Mutation trials on a minibinder against a Lysobacter histidine phosphatase family protein

Target sequence: MSVHLVRHAQTTANAGEATDNHADIRLTALGEQQARDVVASITQPPDLIVVSPYRRTLDTARPLIQAHPHAAVETWPIEEFSYLAPARADRTSPAQRMPMVTQYWQRADPFHIDGEGAESFAQFVGRLRAFHRRLWQQEGHVVVFGHGQFLRGFMIGLDDGFADSREAMRHFREAETAQPVRNGEILAVTLPPPDAAADEA

Starting binder sequence: MDFEEELLDAFRENGIIMEEEEAKYLLKWGAELEKELEETEWKGLSEEEKEKKKEELKKFLVKIYRAIVNDDSFGNGSSSDRLFERR

Every structure and outcome described here came from a model's prediction, and none from an experiment.

Trial 1. The mutation was Asp71→Thr, in the loop after the binder's third helix. Asp71 had hydrogen-bonded to target Tyr83 and Gln149 while lying near the like-charged Glu80. With Thr71, the binder was predicted to grip the target about the same. The threonine lost those bonds and made a backbone hydrogen bond to target Asn14. Relief of charge repulsion may have offset the loss. The starting design remained the current lead.

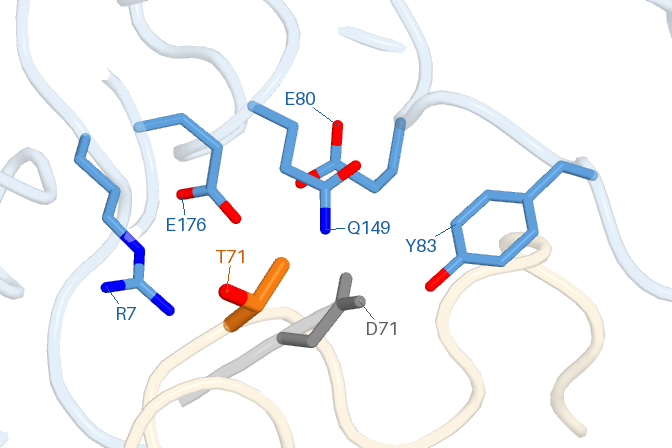
Asp71→Thr near target Glu80, Tyr83 and Gln149, with the old side chain gray, the new one orange and target residues blue. These views use one predicted model apiece and draw its polar contacts as dashes; the text follows the consensus of the predictions, so the two can differ.

Trial 2. Tyr25→His changed a residue in the binder's second helix that had rested against target Ala95 and Gln96. With the binder carrying histidine, its predicted affinity rose. His25 kept the same partners, and binder Trp29 gained contact with target Thr102, although binder Leu26 left Ala95. The smaller ring may have let the helix settle differently, but the contacts offered no clear explanation. This variant became the current lead.

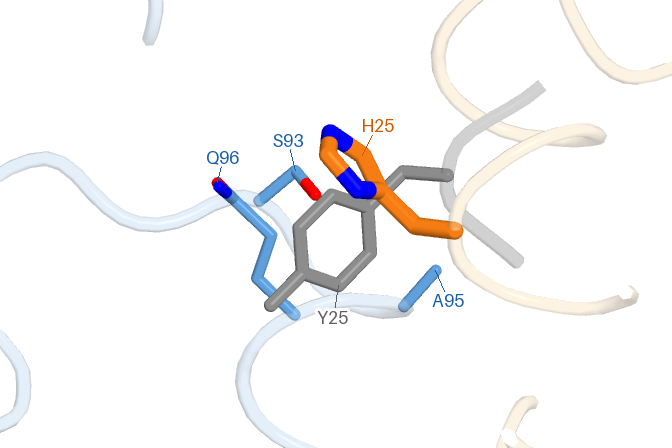
Tyr25→His beside target Ser93, Ala95 and Gln96.

Trial 3. Two loop mutations, Met18→Glu and Asp71→Gln, came together. Met18 had only grazed target Ala95, while Asp71 had hydrogen-bonded to target Gln149, close to Glu80. In the predictions, the pair appeared to compromise binding severely. The variant could not be placed reliably on the target, so neither its contacts nor the mutation responsible could be identified. Both were discarded.

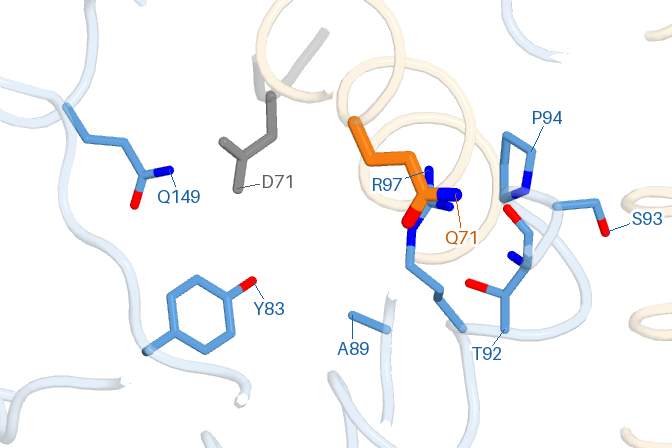
Asp71→Gln overlaid on the earlier design's pose, near target Tyr83, Arg97 and Gln149.

Trial 4. Leu33→Tyr altered a second-helix position that had made no consistent contact with the target. Under this mutation, the modelled interface became weaker. Tyr33 reached target Thr102, but binder His25 lost touch with Ala95 and Gln96. The larger side chain may have tilted the helix away from the target farther along its length. Leu33 was retained.

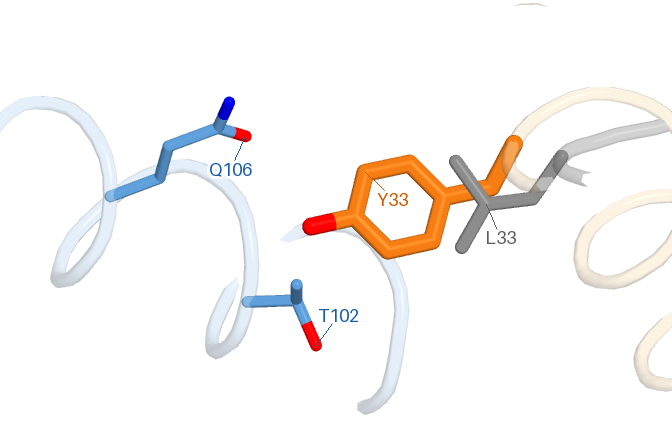
Leu33→Tyr near target Thr102 and Gln106.

Trial 5. Leu26→Phe, in the second helix, was combined with Arg86→Leu, near the C-terminus. Leu26 had leaned on target Met98, and Arg86 had no regular partner. With both mutations, the binder was predicted to grip the target far worse. Phe26 touched target Ala95 and Met98, and Leu86 brushed Thr75, but binder His25 left Ala95 and binder Phe60 left Thr102. Crowding by the new ring was plausible, though its effect could not be separated from that of removing the arginine. Neither mutation was kept.

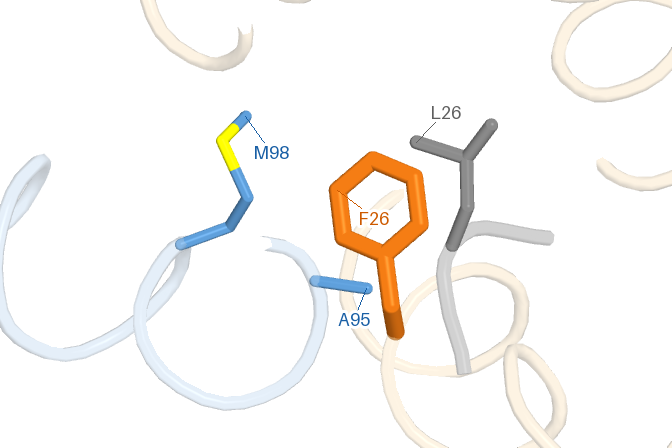
Leu26→Phe beside target Ala95 and Met98.

Trial 6. Ile68→Phe, in the third helix, was paired with Gly75→Leu, in the following loop. Ile68 had nestled among target Pro94, Arg97, Met98 and Val101, whereas Gly75 had no lasting contact. When the binder carried both, its computed affinity fell sharply. No dependable bound arrangement emerged. Phenylalanine may have overfilled a snug site, or leucine may have prevented a backbone turn that glycine allowed. The current lead was unchanged.

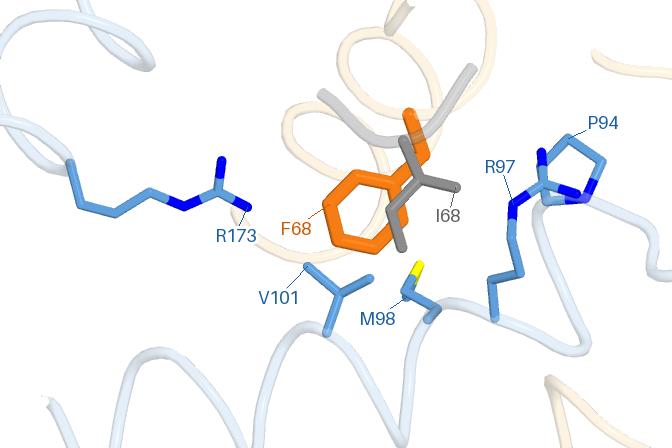
Ile68→Phe among target Pro94, Arg97, Met98 and Val101.

Trial 7. Leu61→Phe replaced a third-helix residue that had pressed against target Met98. According to the model, the mutation appeared to compromise binding badly. Phe61 still met Met98, but binder His25 lost Ala95 and Gln96, and binder Phe74 lost Tyr83. Regained contacts, from binder Leu26 to Ala95 and binder Asn70 to Arg7, did not compensate. The side chains surrounding Met98 probably left too little room for a rigid ring here. Leu61 stayed.

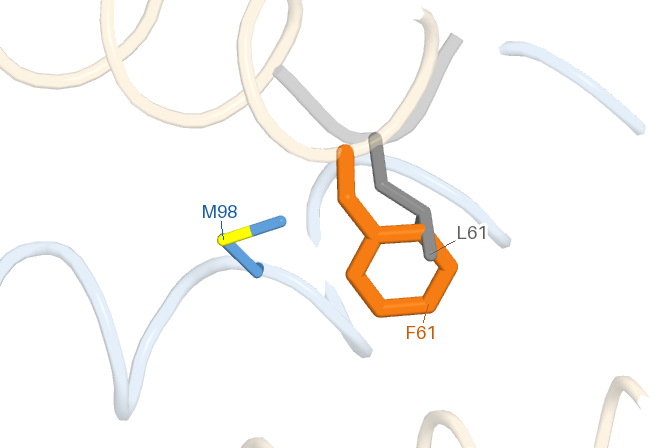
Leu61→Phe next to target Met98.

Trial 8. The mutations were Asn70→Asp, at the end of the third helix, and Ser79→Arg, in the loop beyond. Asn70 had made a backbone hydrogen bond to target Arg7, and Ser79 had no stable contact. Under the pair, the predicted interface became stronger. Asp70 kept that bond and added a salt bridge with Arg7 and a backbone hydrogen bond to target Asn14, while Arg79 lay against target Pro86. Binder Ser78 also gained a backbone hydrogen bond to target Arg56. Charge pairing with Arg7 was a plausible cause, though neither mutation was tested alone. Both joined His25 in the current lead.

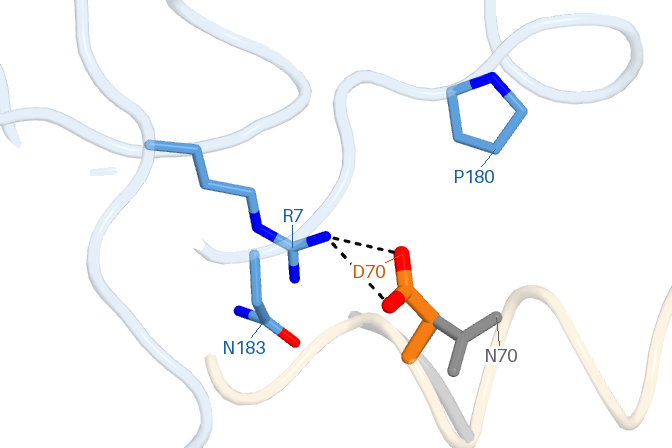
Asn70→Asp near target Arg7, Pro180 and Asn183.

Trial 9. His25→Phe came with the loop mutation Phe74→Leu. His25 had touched target Ala95 and Gln96, and Phe74 had lain among target Ser82, Tyr83, Leu84, Ala89 and Arg97. With these mutations, the binder's predicted grip stayed about the same. Phe25 extended its contacts to target Pro99, while Leu74 held only Leu84. A gain at one site may have masked a loss at the other, or both may have been tolerated. Neither was carried forward.

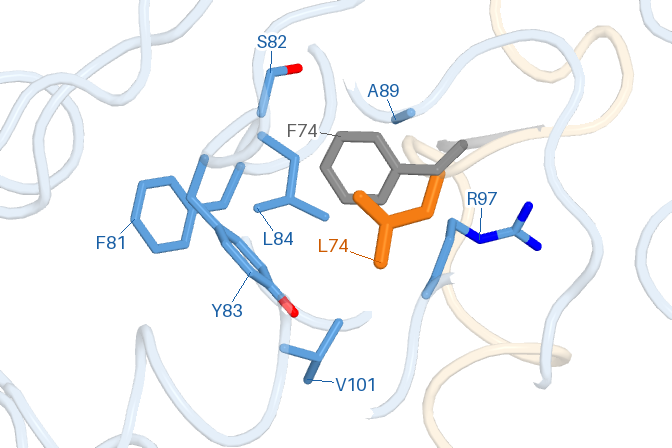
Phe74→Leu among target Ser82, Tyr83, Leu84, Ala89 and Arg97.

Trial 10. Glu22→Asp shortened a second-helix side chain, and Leu83→Ala shortened one in the binder's tail. Glu22 had hydrogen-bonded to target Ser93 and the Ala95 backbone. Leu83 had covered target Pro53, Tyr54, Arg55 and Leu58. With the binder carrying both, its expected affinity fell. Asp22 preserved the glutamate's contacts. Ala83 kept a backbone hydrogen bond to Pro53 but otherwise touched only Arg55. Lost hydrophobic burial in the tail was the likelier cause, although it was not isolated. The pair was dropped.

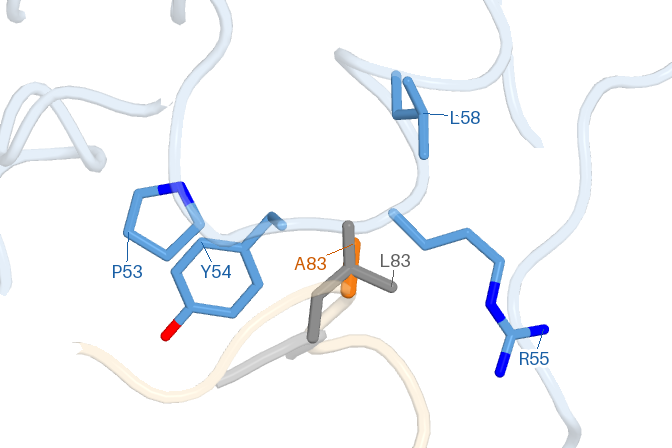
Leu83→Ala beside target Pro53, Tyr54, Arg55 and Leu58.

Trial 11. Asp70→Leu replaced the residue that had formed a salt bridge with target Arg7 and backbone hydrogen bonds to Arg7 and Asn14. In the model, this mutation appeared to compromise binding greatly. Leu70 retained only the backbone bond to Arg7, and farther away binder His25 left Ala95 and binder Phe60 left Thr102. A hydrocarbon side chain probably suited the arginine's surroundings poorly, where polar asparagine had been workable and aspartate supplied a countercharge. Asp70 remained.

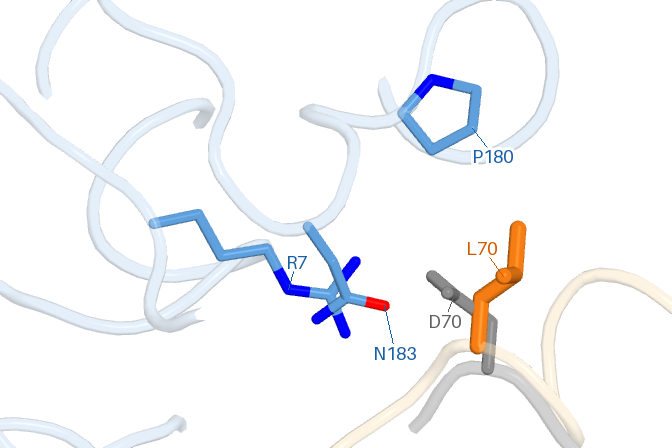
Asp70→Leu near target Arg7, Pro180 and Asn183.

Trial 12. Trp29→Tyr exchanged a second-helix ring that had spanned target Met98, Pro99 and Thr102. Under this mutation, the computed interface became neither stronger nor weaker. Tyr29 still covered Met98 and Pro99, and it hydrogen-bonded to Thr102. Either aromatic seemed adequate, with the new bond perhaps making up for tyrosine's smaller surface. The current lead kept Trp29.

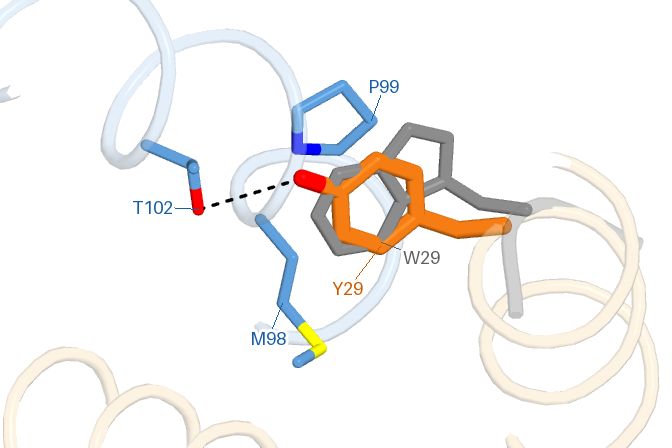
Trp29→Tyr against target Met98, Pro99 and Thr102.

Trial 13. Lys63→Arg changed a third-helix residue that had just skimmed target Thr177. With arginine, the binder was predicted to grip the target about as well as before. Arg63 found no persistent partner. Swapping one positive side chain for another at the edge of the interface probably changed little, and Lys63 was left in place.

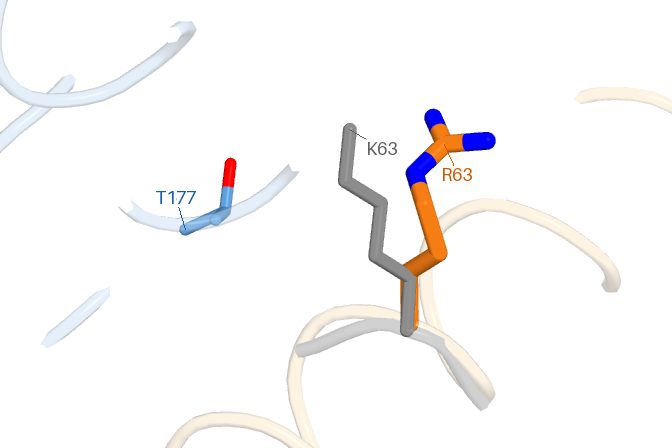
Lys63→Arg near target Thr177.

Trial 14. Asp71→Trp and Ser78→Trp both fell in the loop after the third helix. Asp71 had hydrogen-bonded to target Gln149, and Ser78 had made a backbone hydrogen bond to target Arg56. When the binder carried both, its modelled affinity fell steeply. Trp71 lay against Gln149 without the hydrogen bond, and Trp78 kept the backbone bond. Binder Glu22 lost its bond to Ser93, and binder His25 left Ala95. Since threonine had given up the Gln149 bond at little cost, bulk at one or both positions was the likelier problem. Neither was adopted.

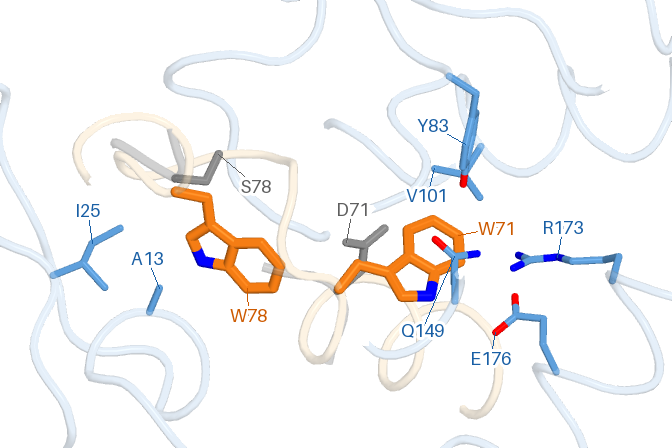
Asp71→Trp and Ser78→Trp, with target Ala13, Ile25, Tyr83 and Gln149.

Trial 15. Phe74→Tyr added a hydroxyl to the loop ring that had sat among target Ser82, Tyr83, Leu84, Ala89 and Arg97. By prediction, the mutation appeared to be neutral. Tyr74 kept most of that packing and hydrogen-bonded to the backbone of target Tyr83 and Leu84, while binder Asp70 lost its bond to Asn14. The new bonds may only have repaid the cost of taking a hydroxyl out of water. Phe74 was retained.

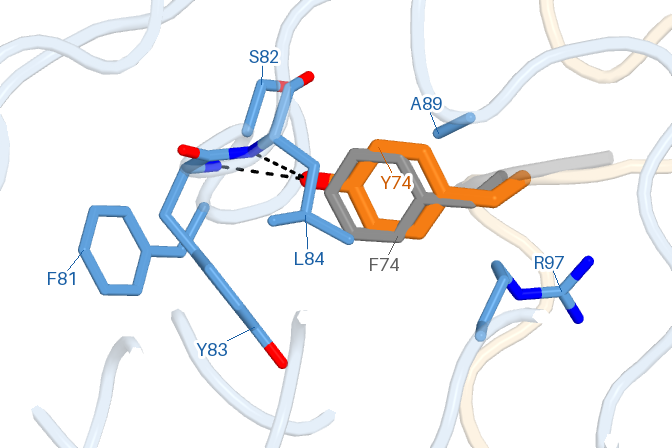
Phe74→Tyr among target Ser82, Tyr83, Leu84, Ala89 and Arg97.

Trial 16. Lys63→Ala and Ile64→Arg altered neighboring residues of the third helix. Lys63 had made slight contact with target Thr177, and Ile64 had rested on target Met98. Under these mutations, the predicted interface became much weaker. Ala63 had no regular contact. Arg64 still touched Met98 but brought its positive charge near target Arg173, and binder His25 and Phe60 lost Ala95 and Thr102, respectively. Repulsion and poorer hydrophobic packing at position 64 were the likelier causes, though the alanine's share was unknown. Both were set aside.

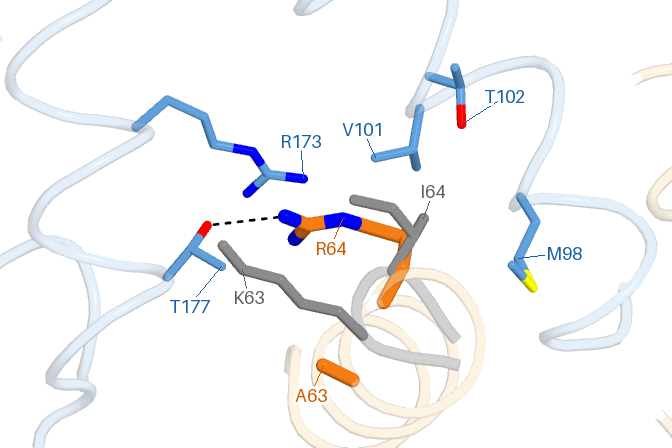
Lys63→Ala and Ile64→Arg near target Met98, Arg173 and Thr177.

The best design overall came from trial 8. It carried Tyr25→His, Asn70→Asp and Ser79→Arg, and it was predicted to bind better than the starting design, with a confidently modelled interface.

Final binder sequence: MDFEEELLDAFRENGIIMEEEEAKHLLKWGAELEKELEETEWKGLSEEEKEKKKEELKKFLVKIYRAIVDDDSFGNGSRSDRLFERR

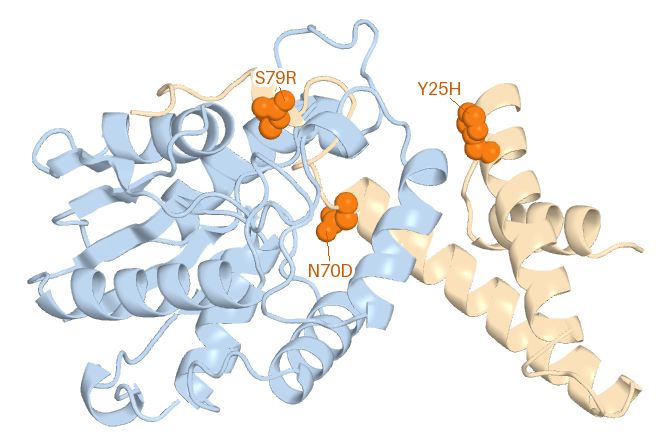
The whole final complex, with the target pale blue, the binder pale orange and the side chains that differ from the start as orange spheres.

The predictions favored a close hydrophobic fit around the target helix bearing Pro94, Ala95 and Met98. Binder Leu26, Leu61, Ile64, Tyr65 and Ile68 supplied it, together with an aromatic at position 29, either tryptophan or tyrosine. Histidine was preferred to tyrosine at position 25, and an acidic residue at position 22 bonded to target Ser93.

In the polar region, the predictions favored aspartate at binder position 70, opposite target Arg7, while binder Asp72 and Asp81 paired with target Arg56. Arg79, which arrived with Asp70, lay against target Pro86. Position 74 accepted phenylalanine or tyrosine, and leucine when accompanied by Phe25. Binder Leu83 appeared to anchor the tail on target Pro53, Tyr54, Arg55 and Leu58.

The clearest things to avoid, according to the predictions, were phenylalanine at binder position 61, leucine at 70 and tyrosine at 33. Paired mutations gave less certain warnings against extra bulk at 26, 68, 71, 75 or 78, a positive charge at 64, and a small side chain at 83. Larger residues that gained a local contact often did so while binder His25 slipped away from target Ala95, so the predictions favored side chains that left the rest of the interface seated.